Scientist: The target is a zinc ribbon domain-containing protein from Gemmatimonadota, possibly just one domain of it: MSDLIGHCPNCQTSIRSDHPYAWCSKCGAPLPAELKAGLNLPATAKPVERKITGPQVGFRVFSSGMLSWEELFADAARFASSVGRDQLINISHSEDDNEGVVTVWYWR

The starting binder is an antibody Fv, numbered sequentially along each chain: VH: EVQLVESGGDLVKPGGSLKLSCAASRFLMAFYWLSWVRQTPDKRLEWVATISNGYDYKYYPDSVKGRFTISRDNAKNTLYLQMSSLRSEDTAMYYCARIRSSYLDYWGQGTSVTVSS VL: DVVMTQTPLSLPVSLGDQASISCRSSQSLLTSEGYSVLHWYLQKPGQSPKVLMYKASKRASGVSDRFSGSGSGTDFTLKISRVEAEDLGVYFCSQSLNKNITFGAGTKLELK

The two are predicted to dock like this:
Amino acid sequence: MSDLIGHCPNCQTSIRSDHPYAWCSKCGAPLPAELKAGLNLPATAKPVERKITGPQVGFRVFSSGMLSWEELFADAARFASSVGRDQLINISHSEDDNEGVVTVWYWR
Amino acid sequence: EVQLVESGGDLVKPGGSLKLSCAASRFLMAFYWLSWVRQTPDKRLEWVATISNGYDYKYYPDSVKGRFTISRDNAKNTLYLQMSSLRSEDTAMYYCARIRSSYLDYWGQGTSVTVSS
Amino acid sequence: DVVMTQTPLSLPVSLGDQASISCRSSQSLLTSEGYSVLHWYLQKPGQSPKVLMYKASKRASGVSDRFSGSGSGTDFTLKISRVEAEDLGVYFCSQSLNKNITFGAGTKLELK
Repeated sequence: MSDLIGHCPNCQTSIRSDHPYAWCSKCGAPLPAELKAGLNLPATAKPVERKITGPQVGFRVFSSGMLSWEELFADAARFASSVGRDQLINISHSEDDNEGVVTVWYWR
Repeated sequence: EVQLVESGGDLVKPGGSLKLSCAASRFLMAFYWLSWVRQTPDKRLEWVATISNGYDYKYYPDSVKGRFTISRDNAKNTLYLQMSSLRSEDTAMYYCARIRSSYLDYWGQGTSVTVSS
Repeated sequence: DVVMTQTPLSLPVSLGDQASISCRSSQSLLTSEGYSVLHWYLQKPGQSPKVLMYKASKRASGVSDRFSGSGSGTDFTLKISRVEAEDLGVYFCSQSLNKNITFGAGTKLELK
């Protein structure tokens, strides 16, 4: 059983004496010095910021609005063609009672 | 809930220019078609511009074509209407509206434009 | 442009009355997808317009089932089964064919 040290000032999650990080495990906020003082943190417990490298996924949304289905699909297809085969990931379609949506996903 | 708030209406002289803004909240403007509709002093409604999403195609009636330009900045969640060569018949309350399934599902409260010498 | 003609322009009623408003278009509003792009808006005093009905017969969210719409092509009707005070205002029909929007002149629903 670990002792309660306090609460995260951002999200109010309980921080206990066995908490292994210099940040809140629920919300990621840095812990203030008074809470950190009650922890036995290893020297390597600082958060590692992970940069996303390489191609990023992009998307473009086409909504039916005032279009027919044929016009909507033509717009989405034209955009997908302009992205290029090597960059195109997927084309997805969803709809509800009132609106249709086509999303083109691609590598940027 | 969904909110649209127009601003930038003013008194201007004939031939003048004015840019209206419409700030959207509680929805992402990039996913919708958007319109400007005006209500003239005789209470008639007149559509003045529409912008699509995706490619941002722009549509206008002949009465304003060449004089008005609709645009948007999706990062600011804001719609614009640039008006130029203003005439007295452009005097109206200007509403922005969101399009869903070919109809205008939410309207702002309007901004007043008066064109007078 | 598609011309939208509303009748009557003024409709005096007593609370509890049935009311009927007509809208006629100069062209068919029927799309190849089988519905008509005819919509109804209500503007209450001092407010902006608010959608009431869309695609002729579908009620917008939160709209009472006292409202019903009918018609196809060029002739459309909005009916209110029992008028309440909150229904008073100006009713506009609108068409949205071919990315072009036009409105009728409005019908003012008002107390006798």

Where does it sit?

Colleague: Along the target strand around V61 and S63, the following loop through G65, M66 and L67, the adjoining helix, and another loop at D96 and N98. Binder residues always carry VH or VL; the rest are the target's. Every structure and binding outcome here is computed, not measured.

Scientist: VL K99 in CDR-L3 forms a salt bridge with E71. Would I regret ordering VL K99->L?

Colleague: Probably; predicted binding gets worse. The variant has no reliable pose, but leucine cannot pair with E71, which may explain the loss.

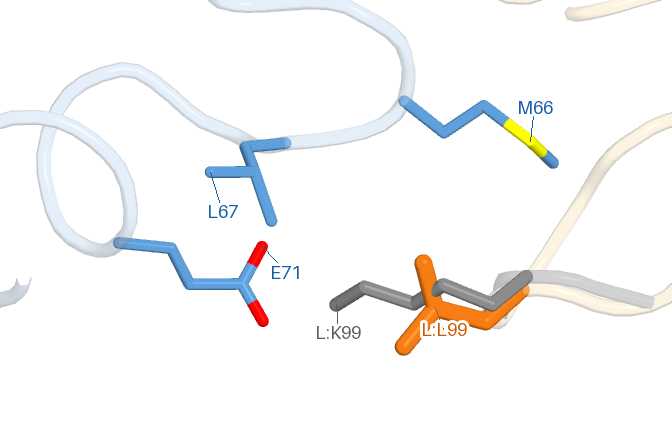
VL K99->L near M66, L67 and E71, with the old side chain gray, the new one orange and target residues blue. Each close-up shows one of several predicted models, with close polar atoms joined by dashes; the discussion ignores those that don't recur across predictions.

Scientist: VH N53 in CDR-H2 hydrogen-bonds to V61 and S63 and lies against F62. Would VH N53->S hurt the grip?

Colleague: No, modelled binding holds steady. Serine loses the V61 bond and the packing but still bonds to S63, which apparently suffices. The start remains the running best.

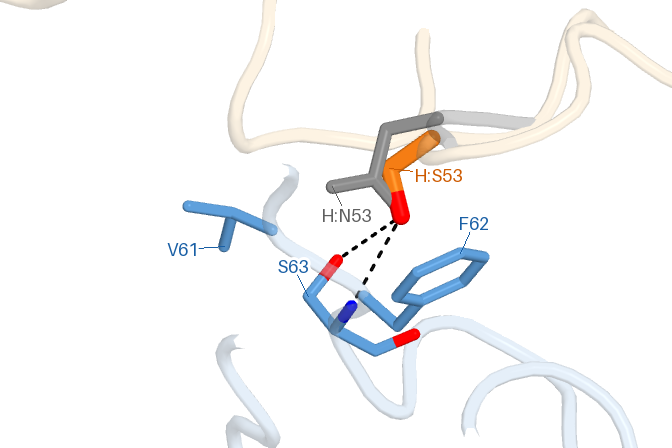
VH N53->S beside V61, F62 and S63.

Scientist: VH S101 in CDR-H3 bonds to N98 and E99, and VL K99 pairs with E71. VH S101->L with VL K99->E: keep or toss?

Colleague: Toss; predicted binding worsens, and no dependable pose emerges. Glutamate could repel E71, and leucine lacks serine's hydroxyl, but their effects cannot be separated.

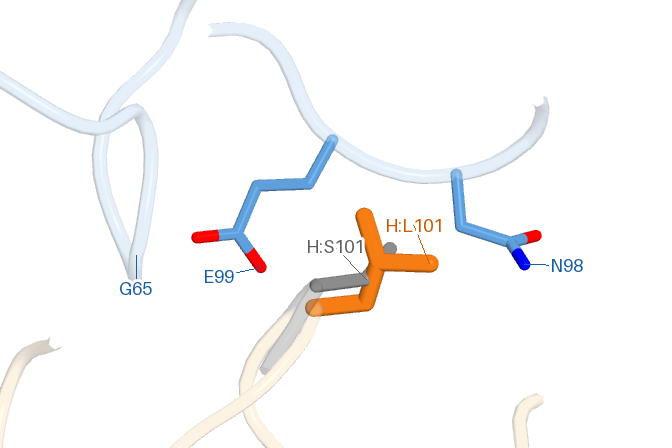
VH S101->L with G65, N98 and E99.

Scientist: VH W33 in CDR-H1 covers G65, M66 and L67 and bonds to the S63 backbone. If I introduce VH W33->F, does binding go down?

Colleague: No, it is predicted to stay level. Phenylalanine covers the same residues without the hydrogen bond, suggesting the ring matters more. Tryptophan stays.

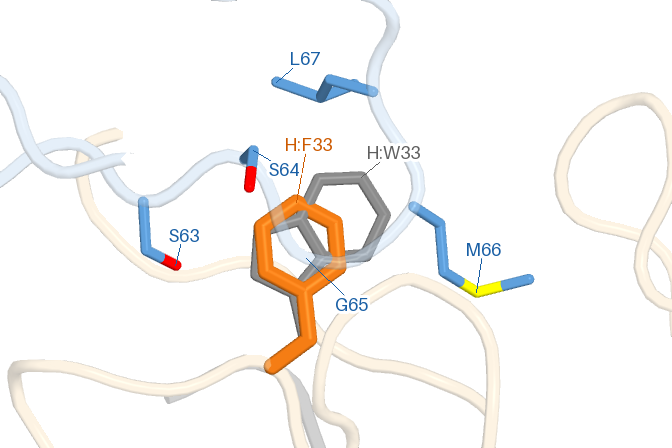
VH W33->F by the S63 to L67 stretch.

Scientist: Framework residue VL Y54 rests on N98 and hydrogen-bonds to it. What is the expected effect of VL Y54->R?

Colleague: Essentially none. Arginine retains a bond to N98 without the packing, so the ring seems dispensable. The edit is not carried forward.

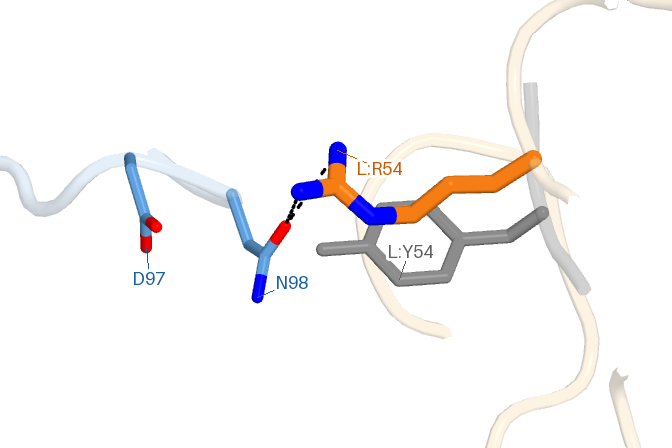
VL Y54->R near D97 and N98.

Scientist: VH G54 in CDR-H2 bonds to R60 through its backbone. Categorise VH G54->N for affinity.

Colleague: Affinity-enhancing, by prediction, and it becomes the running best. Asparagine keeps that bond and adds one to the V61 backbone. VH D56 gains a salt bridge with R60 and VH Y57 engages D75, while VH N53 and VH Y55 lose some packing. The amide probably anchors the loop against the strand.

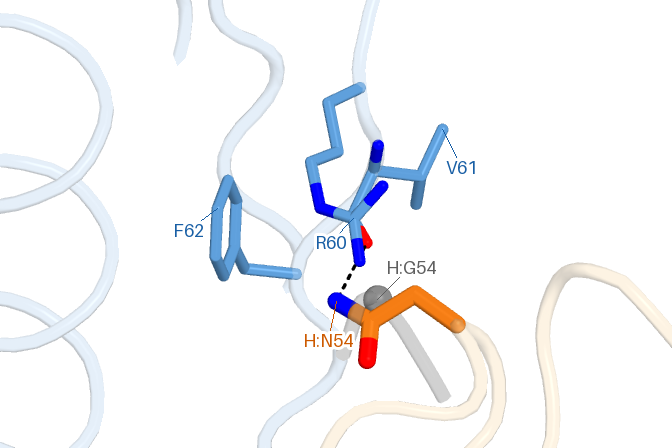
VH G54->N alongside R60, V61 and F62.

Scientist: VH T50 in CDR-H2 only grazes M66. Is VH T50->R an order I'd regret?

Colleague: Probably; computed binding is weaker. Arginine does pack against M66, so contacts alone don't explain it. Placing a charge beside a nonpolar side chain may be costly.

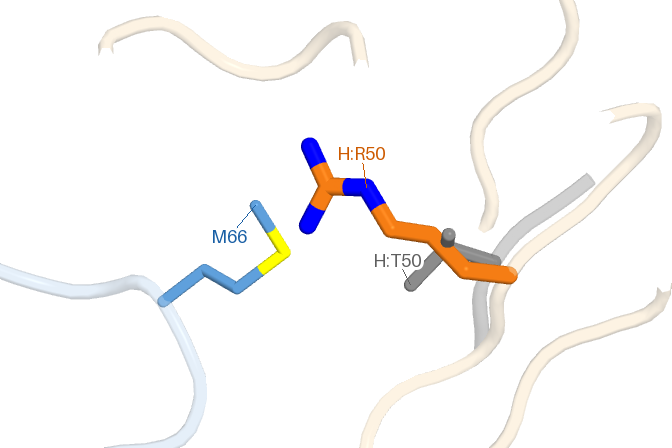
VH T50->R next to M66.

Scientist: VH N54 now bonds to R60 and V61. Would VH N54->F loosen the hold?

Colleague: Yes, predicted binding weakens sharply, with no trustworthy pose. The ring cannot replace the amide's hydrogen bond and may crowd the strand.

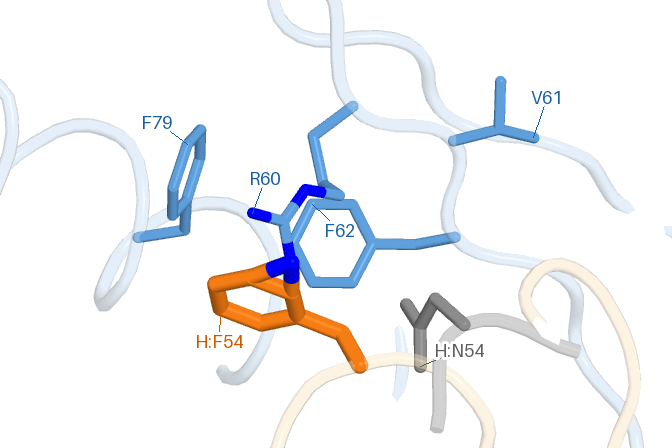
VH N54->F with R60, V61, F62 and F79.

Scientist: VH A30 in CDR-H1 has no lasting target contact. Keep or toss VH A30->L?

Colleague: Keep; modelled binding improves, making this candidate the running best. Leucine reaches F59 and V61, plausibly burying nonpolar surface that alanine is too short to cover. VL E33 loses its packing against W69.

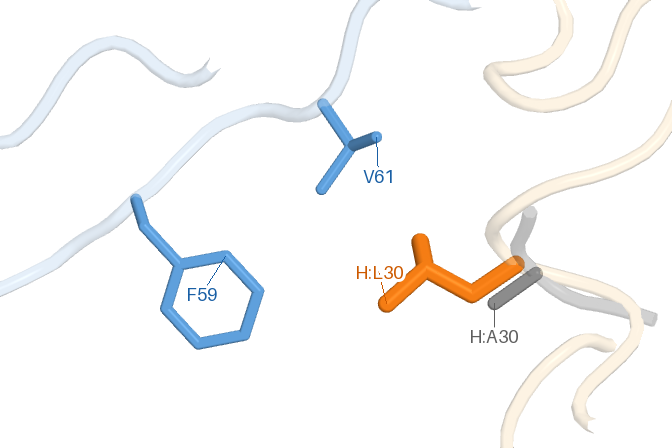
VH A30->L beside F59 and V61.

Scientist: VL E33 in CDR-L1 touches S68 and bonds to the W69 backbone. Does binding drop with VL E33->D?

Colleague: No, the prediction is about the same. The shorter aspartate makes no consistent contact, so those interactions seem to contribute little. Glutamate stays.

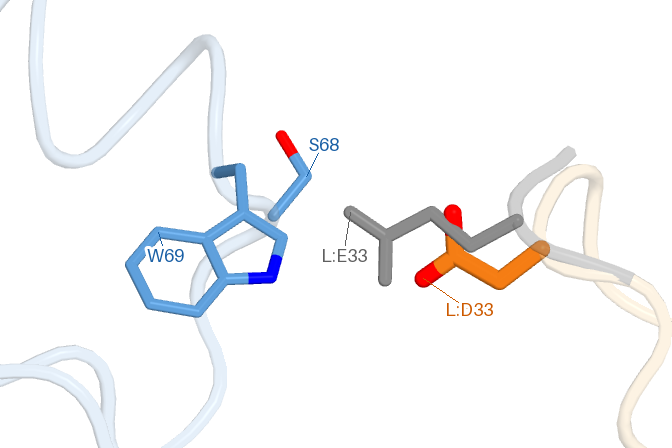
VL E33->D near S68 and W69.

Scientist: VH W33 still bonds to S63 and covers G65 through L67. Briefly, what should I expect from VH W33->L?

Colleague: Expect greatly diminished binding. No convincing pose is found. Since phenylalanine is tolerated in an earlier background, this loop probably needs a broad, flat ring; being hydrophobic is not enough.

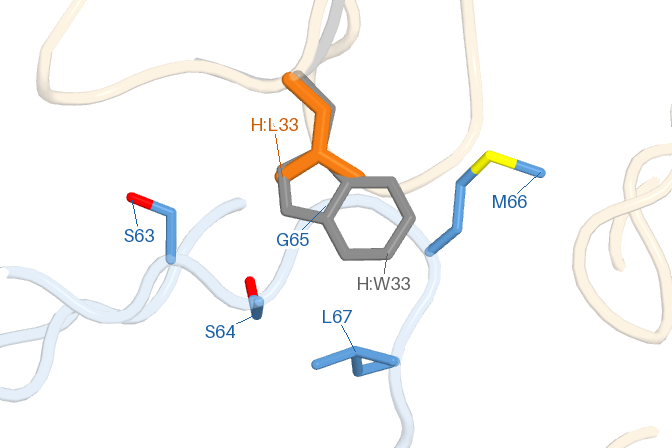
VH W33->L by S63, G65, M66 and L67.

Scientist: VH N53 bonds to the V61 backbone and to S63. Is VH N53->D affinity-enhancing, reducing or neutral?

Colleague: Strongly affinity-reducing in the prediction. Aspartate bonds to S63 and packs against F62, but the V61 bond goes, as does VH N54's bond to R60. Serine also lacks the V61 bond and is tolerated, so the likelier problem is a negative charge against the strand.

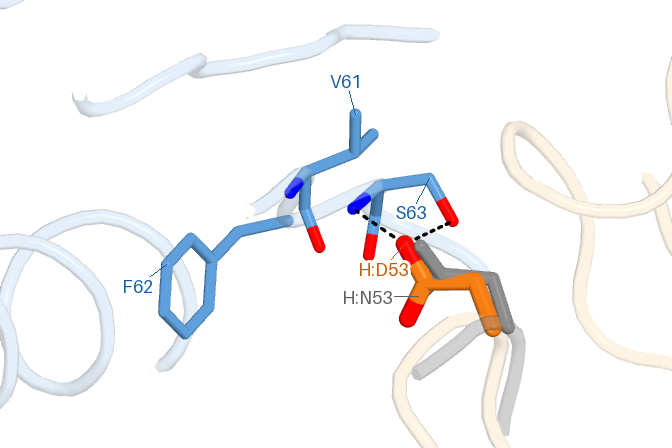
VH N53->D with V61, F62 and S63.

Scientist: VH S102 in CDR-H3 bonds backbone to backbone with G65, and VL T31 in CDR-L1 has no stable contact. Would I regret VH S102->H with VL T31->F?

Colleague: No, predicted binding improves, and both enter the running best. Histidine preserves the G65 bond and leans on M66, while phenylalanine lies against L67 and S68. Fuller coverage of this loop probably helps, though this candidate cannot apportion the credit.

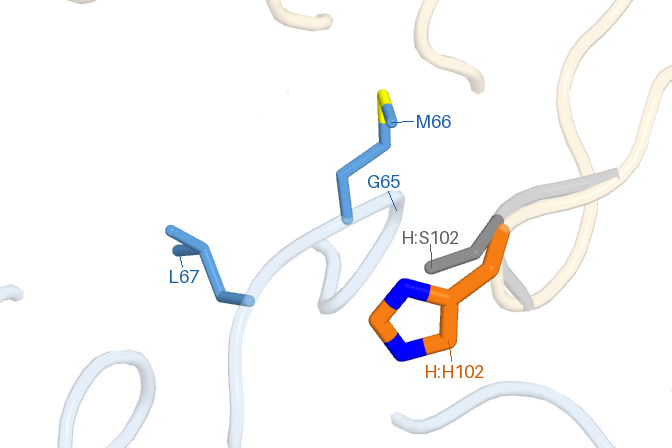
VH S102->H beside G65, M66 and L67.

Scientist: VH S101 touches N98 and bonds to it and E99. Would VH S101->H weaken the grip?

Colleague: No, it should hold steady in the models. Histidine keeps those contacts and adds a bond to the L67 backbone, and VH R100 meets E99. The contacts don't explain why this brings no gain. Serine stays.

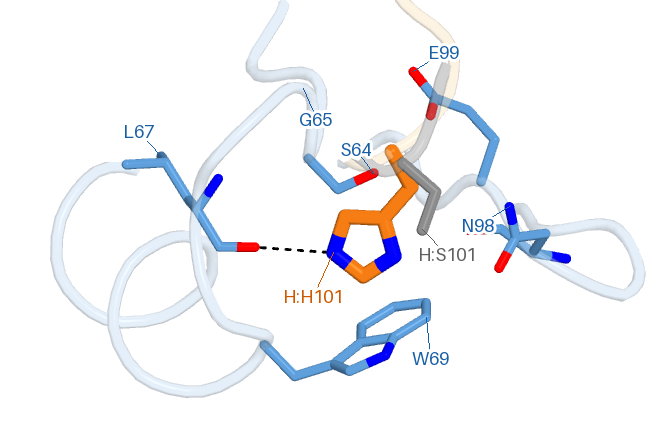
VH S101->H among G65, L67, N98 and E99.

Scientist: VL F31 packs against L67 and S68, and VL E33 contacts S68 and W69. VL F31->G with VL E33->D: keep or toss?

Colleague: Toss; computed binding worsens. Neither new residue holds on to the target, although VH H102 gains a bond to L67. VL E33->D alone is neutral in an earlier background, so losing the ring is the likelier cause.

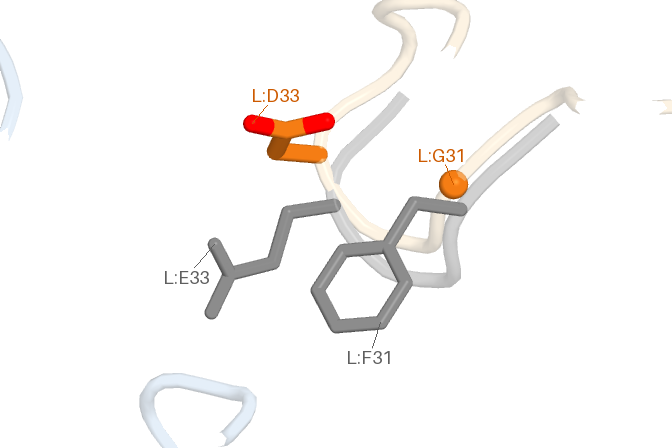
VL F31->G and VL E33->D, with no target residue close enough to be drawn.

Scientist: VH N54 bonds to R60 and V61, while VL F31 rests on L67 and S68. If I introduce VH N54->Y with VL F31->L, does binding go down?

Colleague: Yes, it is predicted to drop steeply. The pose shifts, with tyrosine meeting F62 and D75 and leucine finding no steady partner. Despite some new contacts elsewhere, VH L30 leaves V61 and the VH D56 salt bridge with R60 breaks. This echoes phenylalanine at VH 54, but either edit could contribute.

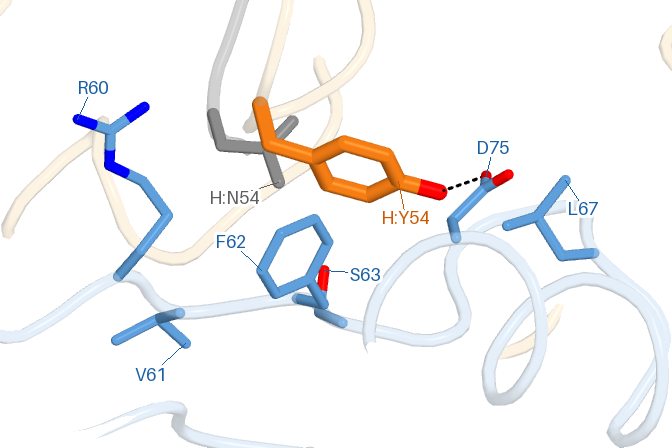
VH N54->Y with R60, V61, F62 and D75.

Scientist: Starting again from VH N54 and its bonds to R60 and V61, what is the expected effect of VH N54->S?

Colleague: Diminished binding is expected. Serine keeps the backbone bond to R60 but misses V61, and VH R100 loses its packing on N98. Like glycine, it seems too short to do the amide's job.

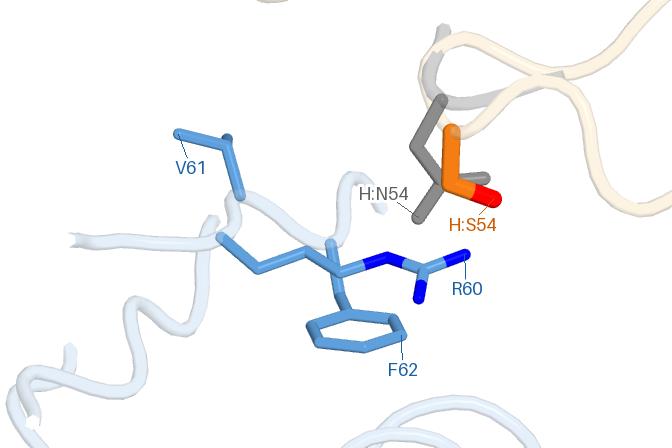
VH N54->S alongside R60, V61 and F62.

Scientist: Which design comes out best overall?

Colleague: The one carrying VH A30->L, VH G54->N, VH S102->H and VL T31->F: VH: EVQLVESGGDLVKPGGSLKLSCAASRFLMLFYWLSWVRQTPDKRLEWVATISNNYDYKYYPDSVKGRFTISRDNAKNTLYLQMSSLRSEDTAMYYCARIRSHYLDYWGQGTSVTVSS VL: DVVMTQTPLSLPVSLGDQASISCRSSQSLLFSEGYSVLHWYLQKPGQSPKVLMYKASKRASGVSDRFSGSGSGTDFTLKISRVEAEDLGVYFCSQSLNKNITFGAGTKLELK

Its predicted binding is far better than the start's, with moderate confidence in the interface.

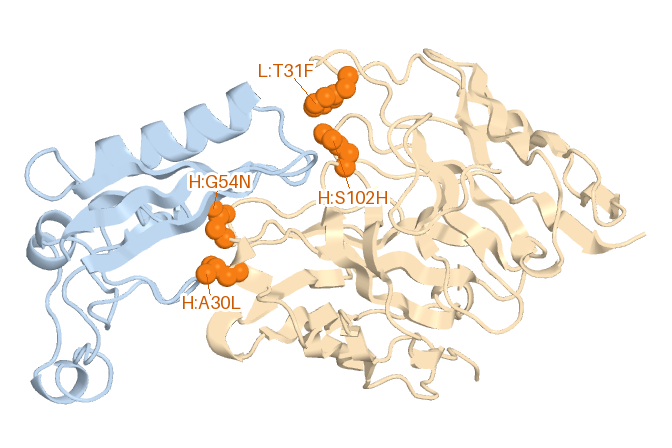
The whole final complex, with the target pale blue, the binder pale orange and side chains that differ from the start as orange spheres.

Scientist: So what does this target want from a binder?

Colleague: Along the strand, the predictions favor neutral hydrogen-bonding side chains: asparagine at VH 54 for the V61 backbone, and asparagine or serine at VH 53 for S63. They also favor leucine at VH 30 against V61. Over the G65 to S68 loop they favor rings: tryptophan or phenylalanine at VH 33, and histidine at VH 102 together with phenylalanine at VL 31. Lysine at VL 99 is preferred opposite E71. VH D56 and VH R100 pair with R60 and D96, though neither is tested by an edit.

VL 33, VL 54 and VH 101 tolerate some substitution. The predictions argue against aspartate at VH 53, aromatic or very small residues at VH 54, leucine at VH 33, arginine at VH 50, and removing the positive charge at VL 99.